Designing a minibinder against a DUF2799 domain-containing protein

The target, a DUF2799 domain-containing protein from Gammaproteobacteria: MKRIFFLLTIFIIAGCASQNDFPDSANTQAWQVYGQERAEKGFVEHTKQDLIKQSGLGTLNDEAIKAYRQGYLIGQKQYCSQNASWLGSTGQAYRGICDNIDPFFRQDYMSGVQSHADSL

The starting binder, 87 residues long: HHHMNRKEKRAIVDPYLQIKESLEEQAEELEDLAEELAKLLEEVEGENEEEAEEIEFIILTLIELLIIIAIQIHITDQKIDRVVNSN

Structure prediction before any mutation:
């Protein structure tokens, strides 16, 4: 019983540790990679306040925020270049991150959601 | 051109996207300034009431400008949506 609790505790801690791979505030390149990967996964960009809260730093370096935003823009352009109708047809979520870059992406996404229901 | 194709729609939408980006940049600059002034207000409150009142007035003015910018962004979004979804 106690060994099972230790194993379960270790899995929980390890899981939380892998989810806490936020970059060091001094590592601007890591923040750029983090931003790019977030956009490539289709997640909404963090606000400045969200970054400060999630980092737990209280004050985040301006260069880190700029690096995050630069990386996010790169990943966003890449994400928004994919076939939006395929994204919808495969049942994947669209969180709206292309609306300000290419507002036709949402239109194509919705067509994909309905692709086999449409009678042309 | 009674029915616009996507190329024609993009030609109309692209300038609005540029306007929206500019408005968002301006809003962020004003928000940053308001944040800096709020920090300064905390430093001077209780020490220099006249200076604190001046800072409060400037912050209120920035908030009013931010509301105006938010309305302009919303109007720009509506124009974009009408073009994108037009038949």
């Amino acid at each position: 019983m106690k060994r099972i609790f230790f194993l379960l505790t270790i899995f929980i801690i390890a899981g939380c540790a892998s989810q806490n791979d936020f970059p060091d505030s001094a590592n601007t390149q890591a923040w750029q990679v983090y931003g790019q990967e977030r956009a490539e996964k289709g997640f909404v960009e963090h606000t400045k306040q969200d970054l400060i809260k999630q980092s737990g730093l209280g004050t985040l370096n301006d260069e880190a925020i700029k690096a995050y935003r630069q990386g996010y823009l790169i990943g966003q352009k890449q994400y928004c270049s994919q076939n939006a109708s395929w994204l919808g047809s495969t049942g994947q979520a669209y969180r709206g991150i292309c609306d300000n870059i290419d507002p036709f992406f949402r239109q194509d996404y919705m067509s994909g959601v309905q692709s086999h229901a449409d009678s042309l | 051109h009674h029915h616009m194709n996507r190329k024609e729609k993009r030609a109309i939408v692209d300038p609005y996207l540029q306007i929206k980006e500019s408005l968002e940049e301006q809003a962020e600059e004003l928000e940053d300034l308001a944040e800096e002034l709020a920090k300064l207000l905390e430093e001077v409150e209780g020490e220099n009431e006249e200076e604190a009142e001046e800072i409060e007035f400037i912050i209120l003015t920035l908030i009013e400008l931010l509301i105006i910018i938010a309305i302009q962004i919303h109007i720009t979004d509506q124009k974009i949506d009408r073009v994108v979804n037009s038949n």

The binder's first helix supplies most of the starting interface. It runs from a hydrophobic target patch, P103 and F104, bordered by D102, Q107 and D108, past the target's N100 to its basic K48 and R69. The second helix adds I80 and V84 at the patch. All structures and outcomes here come from computation, with nothing measured in the laboratory. Each step makes substitutions in the current lead, the best binder so far.

What happens with R6E/R10M/E24I/E28R? In the first helix, R6 and R10 rest on target F104 and pair with D108 and D102 respectively, E24 hydrogen-bonds to target N100, and E28 pairs with target R69.

The variant ranks far lower than the start, and no reliable pose emerges. Losing both arginines beside the target's aspartates is a plausible cause, though no substitution is isolated.

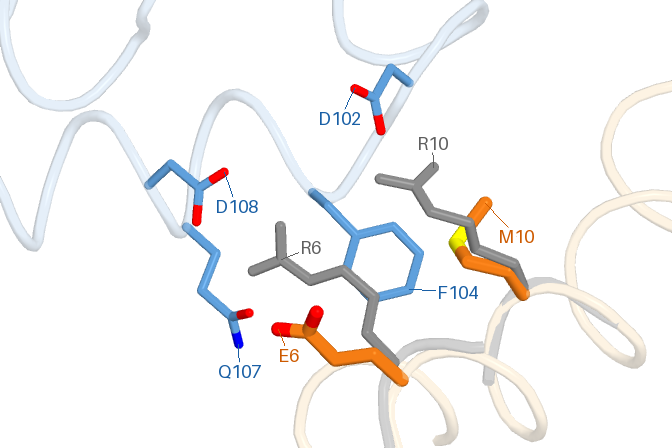
R6E and R10M with target D102, F104, Q107 and D108, overlaid on the earlier pose, with old side chains gray, new ones orange and target residues blue. These views use one predicted model apiece and draw its polar contacts as dashes; only those that persist from model to model count as bonds in the text.

How does R6Y/R10E/L17Y/V84M fare? Besides those arginines, it replaces L17, which lies against target N100 and P103, and V84, which meets P103, F104 and Q107.

It also ranks far lower and cannot be placed with confidence. Glutamate at position 10 may repel target D102, and the larger residues at 17 and 84 may crowd the patch.

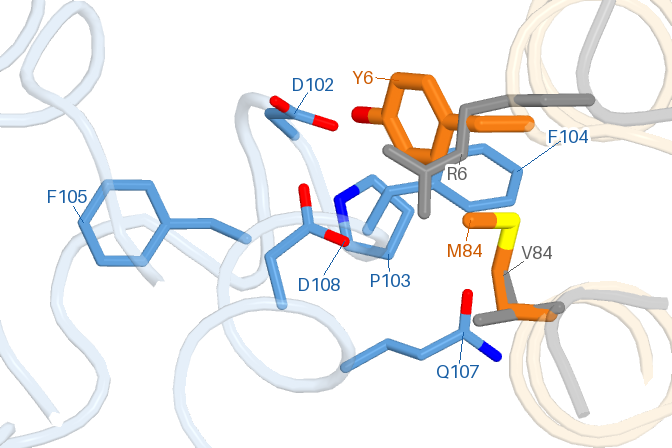
V84M and R6Y on the earlier pose, near target P103, F104, Q107 and D108.

What comes of E21N/E35F? Both lie in the first helix, where E21 has no stable partner and E35 forms a salt bridge with target K48.

This design ranks higher and becomes the current lead. In a shifted pose, N21 hydrogen-bonds to target N100, including its backbone, and F35 rests against target Q49. Binder D32 and N85 gain hydrogen bonds to Q49 and Q107 respectively. The amide's ability to donate and accept hydrogen bonds may help, as may the ring's broad surface.

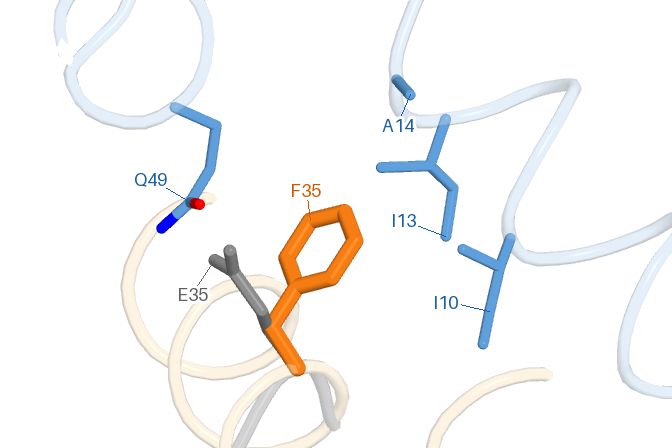
E35F with target I10, I13, A14 and Q49, the old binder overlaid on the new pose.

What about L41E/E45S/I59Y/I63Q? These binder residues span both helices and the connecting loop, and none steadily touches the target.

The result ranks lower. The replacements make no lasting contacts either, but the pose moves and binder D32 loses its bond to target Q49. Polar residues at 41 and 63 might disturb the binder's own packing.

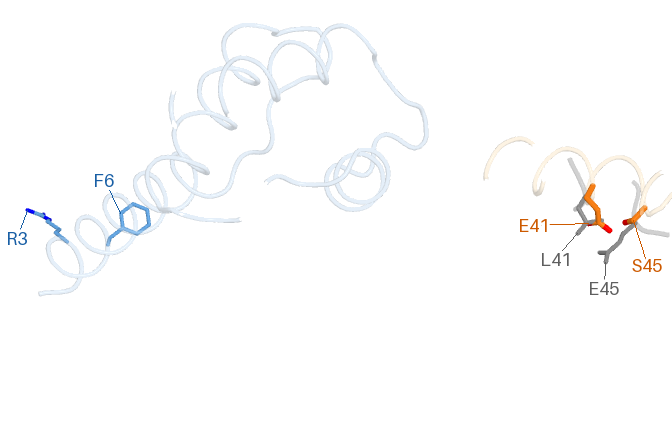
E45S and L41E with target R3 and F6.

Where does Y16L/E28R land? Binder Y16 has no regular partner, while E28 pairs with target R69.

It ranks about level with the current lead and is not kept. Neither new residue holds a contact, and the shifted pose loses the D32 and N85 hydrogen bonds to the target. The E28 salt bridge appears dispensable.

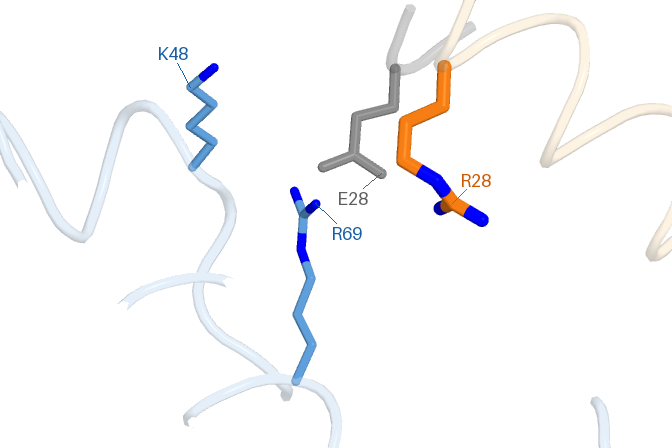
E28R with target K48 and R69.

What follows from K20M/E28S/E45V/L60G? Binder K20 hydrogen-bonds to target N100 and E28 pairs with R69, while the binder's E45 and L60 lack steady partners.

The design ranks far lower. M20 only grazes N100, the pose shifts, and binder N21 and N85 lose hydrogen bonds to N100 and Q107. Methionine cannot replace lysine's polar tip, and glycine may destabilize the second helix.

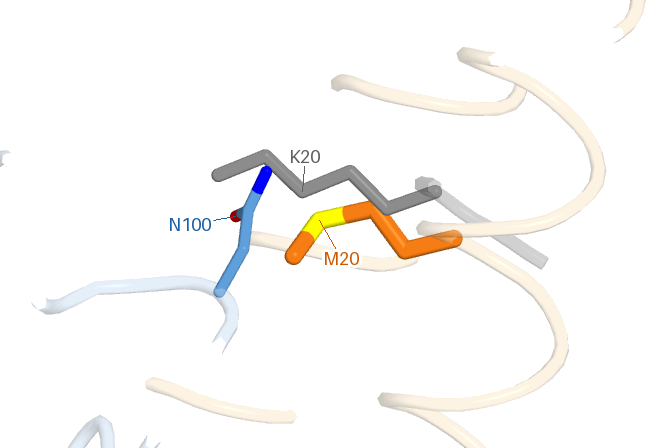
K20M beside target N100.

How does E24L/E28R/E36D/E53D compare? Binder E24 hydrogen-bonds to target N100 and E28 pairs with R69, whereas E36 and E53 make no consistent contact.

It ranks higher, and all four substitutions carry forward. L24 lies against target N100, D36 pairs with K48, and R28 pairs with target E45 despite resting on the like-charged R69. Binder D32 exchanges its Q49 bond for contact with K48 and a salt bridge to R69, L17 gains packing against P103, and N21 loses a bond to N100. The rearranged charges may suit this surface better, although E28R brought no gain in its earlier combinations.

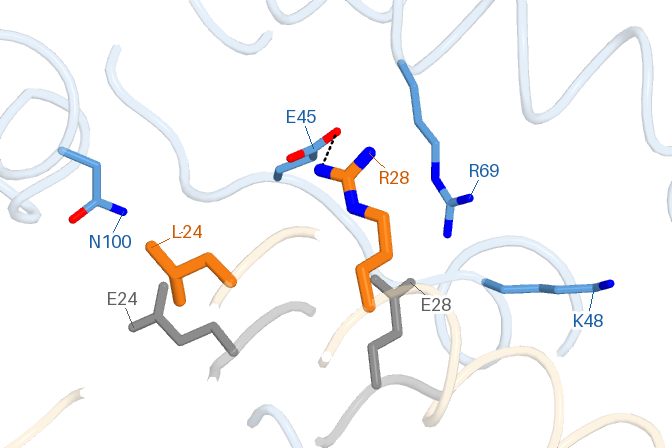
E28R and E24L with target E45, K48, R69 and N100.

What does K20R/D36E/E45P/E56I do? Binder K20 bonds to target N100, D36 pairs with K48, loop residue E45 brushes target M1, and E56 has no steady partner.

The variant ranks far below the current lead. E36 keeps the salt bridge, but R20 scarcely reaches N100, and the shifted pose loses binder N85's bond to Q107. A poor fit for the bulkier arginine or a loop constrained by proline could contribute.

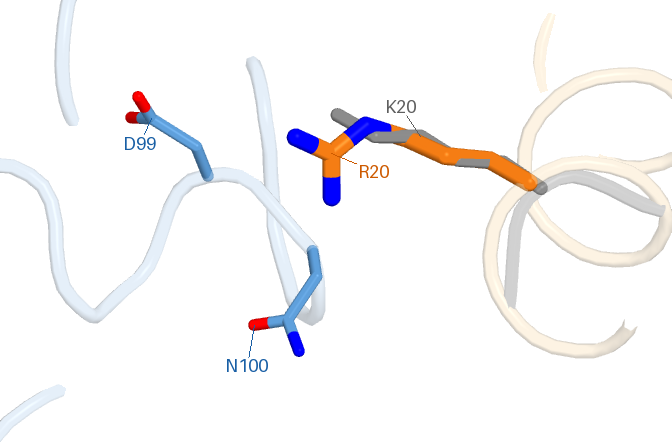
K20R with target D99 and N100.

And R6F/D32E/E45W/N85H? Binder R6 engages target F104, Q107 and D108, D32 meets K48 and R69, E45 grazes M1, and N85 hydrogen-bonds to Q107.

This step ranks far lower. E32 preserves its contacts, but F6 retains only F104, H85 merely leans on Q107, and binder F35 loses touch with target K48 and I52. Packing alone probably cannot replace the polar bonds around Q107 and D108.

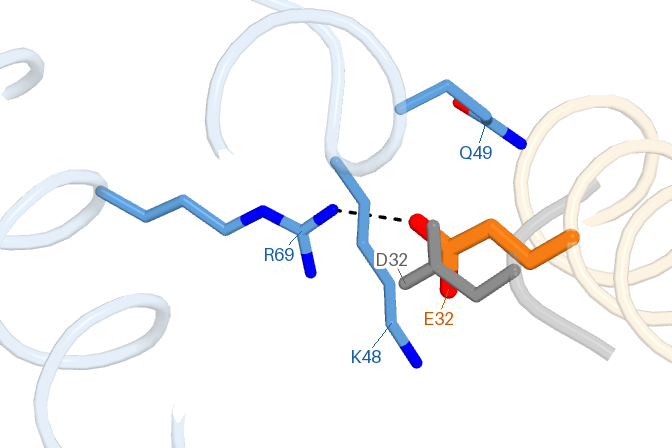
D32E with target K48, Q49 and R69.

What is the effect of Q18K/E31T/K39V/L66I? Binder Q18 has no stable contact, E31 and K39 brush target F11 and I52 respectively, and L66 rests on F11.

The ranking is essentially unchanged, so the current lead stays. No replacement holds a target contact, and binder N85 loses its bond to Q107, suggesting these interactions matter little.

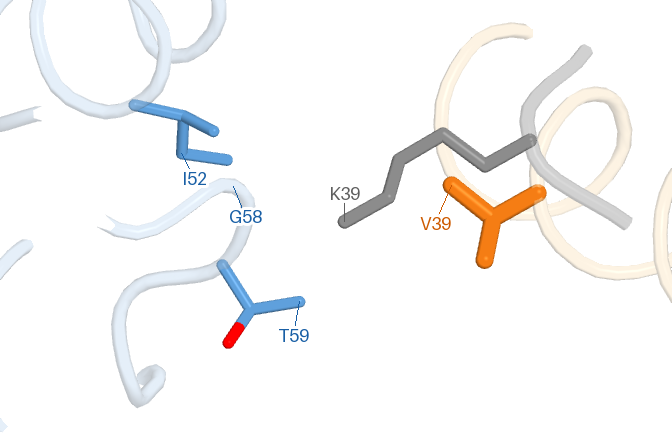
K39V with target I52, G58 and T59.

How does R10M/D32Q/A52M/E56F turn out? Binder R10 engages target D102 and F104, D32 meets K48 and R69, and the second helix's A52 and E56 have no regular partners.

It ranks far lower. M10 lies on P103 and F104 and Q32 skims K48, but neither forms a salt bridge. Binder R6, L24 and F35 also lose contacts. Removing the complementary charges is a likely cause.

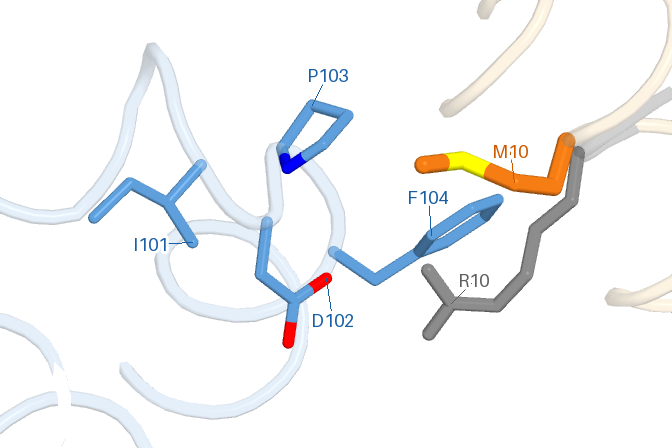
R10M with target I101, D102, P103 and F104.

What happens with L17Q/R28K/E31G/L60A? Binder L17 rests on target N100 and P103, R28 meets target E45 and R69, and E31 and L60 graze F11 and L7.

The design ranks lower. Yet Q17 keeps P103 and bonds to the N100 backbone, and K28 reproduces arginine's contacts. The contacts explain little here, though glycine may loosen the first helix.

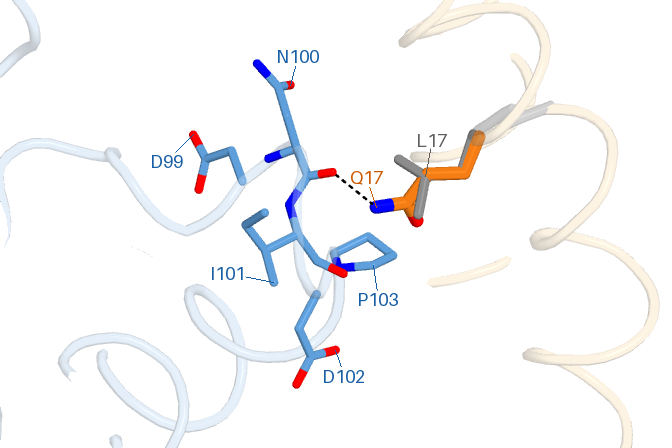
L17Q with target residues D99 through P103.

Where does L17M/R28A/F35E/V84I rank? Alongside L17 and R28, with the contacts just described, it replaces F35, lying across target K48, Q49 and I52, and V84, touching P103, F104 and Q107.

It ranks lower than the current lead. M17 and I84 keep their contacts, but A28 has none and E35 hardly reaches K48. The pose shifts, breaking the salt bridges of binder D32 and D36, so positions 28 and 35 seem the likelier causes.

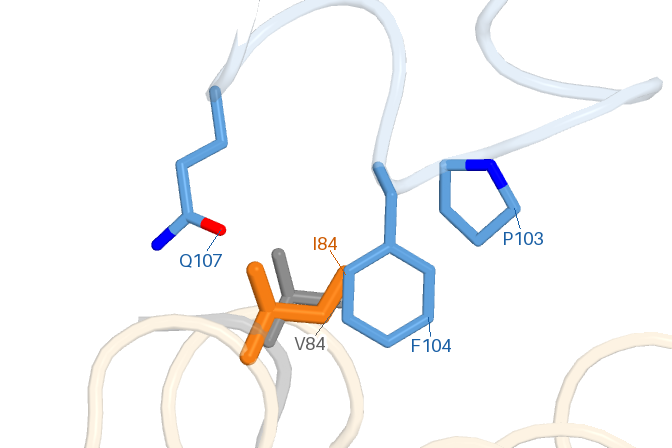
V84I with target P103, F104 and Q107.

What results from R10E/D32S? Binder R10 pairs with target D102 and touches F104, while D32 pairs with R69 and touches K48.

The pair ranks lower. E10 still rests on F104 and S32 hydrogen-bonds to K48, but the salt bridges disappear, as does binder R6's bond to Q107. Charge matching again seems useful at one or both positions.

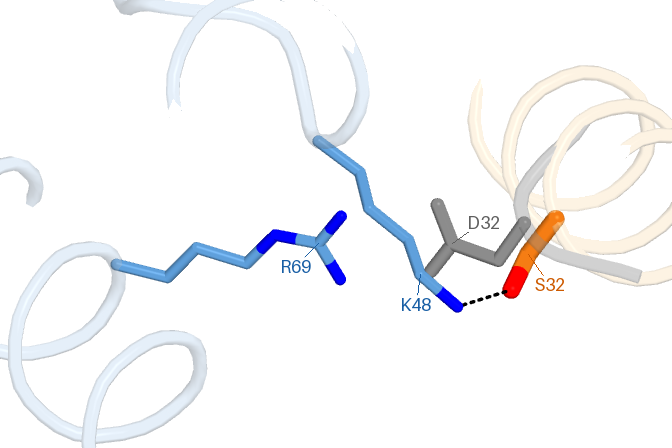
D32S with target K48 and R69.

How does R6E/N21D/D36E/I59T fare? Binder R6 engages target F104, Q107 and D108, N21 bonds to the N100 backbone, D36 pairs with K48, and I59 has no steady partner.

It ranks far lower, without a dependable pose. Glutamate at position 6 may repel target D108, and aspartate at 21 lacks asparagine's hydrogen-bond donor.

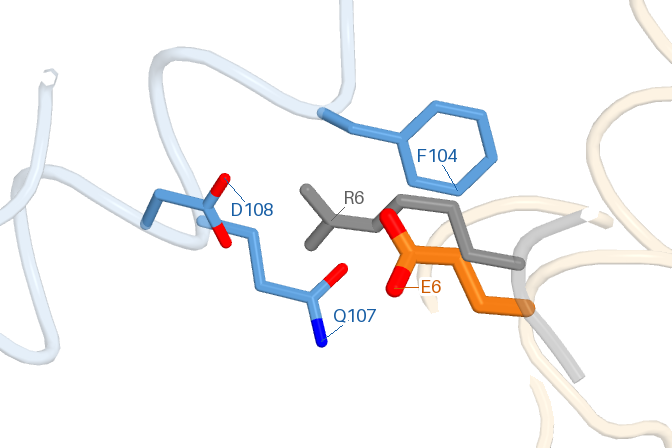
R6E with target F104, Q107 and D108.

What about V13I/E29D/E56Q/L65E? Binder V13, in the first helix, lightly touches target P103, and the others make no lasting contact.

This variant ranks higher and takes over as the current lead. I13 settles against target F104 in a shifted pose. Binder N21 regains a bond to N100, K20 switches from bonding to packing there, and V84 leaves P103. Isoleucine's extra carbon may fill the patch better, although the other substitutions, still without contacts, could act indirectly.

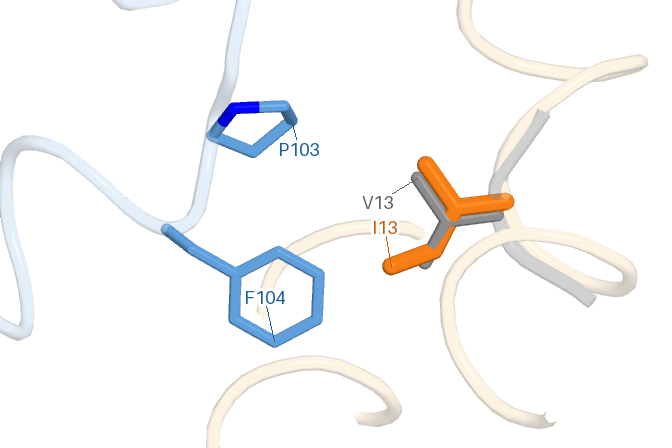
V13I with target P103 and F104.

What comes of R10K/D32A/D36R/I80T? Binder R10 meets target D102 and F104, D32 and D36 pair with R69 and K48, and I80 rests on P103.

The design ranks far lower, and its placement is uncertain. Removing both acids and putting arginine near K48 probably spoils the charge match, so lysine at position 10 cannot be judged separately.

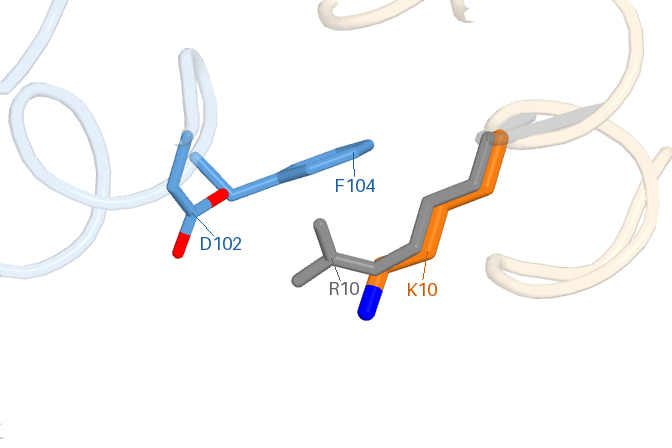
R10K on the earlier pose, with target D102 and F104.

How does R10L/I13R/R28N/D32S compare? Binder R10, R28 and D32 form salt bridges with target D102, E45 and R69 respectively, and I13 lies against F104.

It ranks far lower, with no trustworthy pose. Neutralizing those charges while placing arginine at the hydrophobic patch may explain the drop.

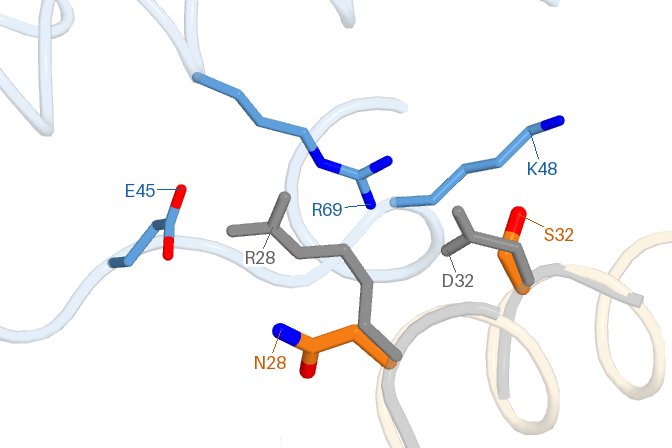
R28N and D32S on the earlier pose, with target E45, K48 and R69.

The best design combines E21N/E35F, E24L/E28R/E36D/E53D and V13I/E29D/E56Q/L65E. It ranks far higher than the start, and its interface is predicted with confidence.

Its sequence: HHHMNRKEKRAIIDPYLQIKNSLLEQARDLEDLAFDLAKLLEEVEGENEEEADEIQFIILTLIEELIIIAIQIHITDQKIDRVVNSN

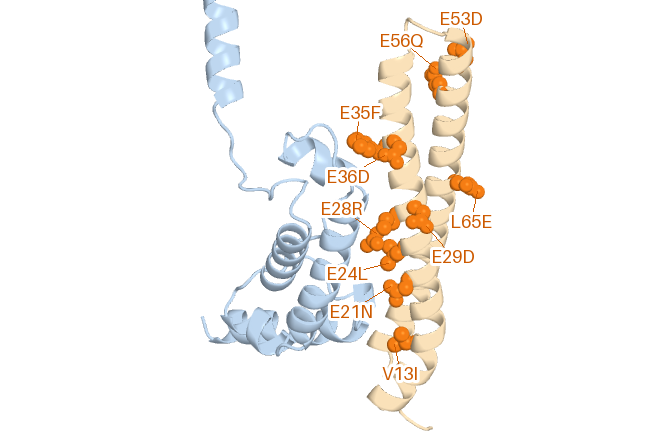
The final complex, target pale blue and binder pale orange, with side chains that differ from the start as orange spheres.

What, then, does this target want from a binder? The predictions favor covering target P103 and F104 with aliphatic residues at binder positions 13, 17, 80 and 84, helped by K9. Arginines at 6 and 10 suit the rim, since they can lie against F104 while pairing with D108 and D102. Around target N100, the favored binder residues are lysine at 20, asparagine at 21 and leucine at 24. Farther along, they are arginine at 28 for target E45, aspartates at 32 and 36 for R69 and K48, and phenylalanine at 35 across K48, Q49 and I52.

The predictions disfavor acidic or neutral residues at binder positions 6 and 10, loss of the acid at 32, replacement of K20, and glycine within the helices. Because every step combines substitutions, these preferences are firmer for groups of residues than for any single side chain.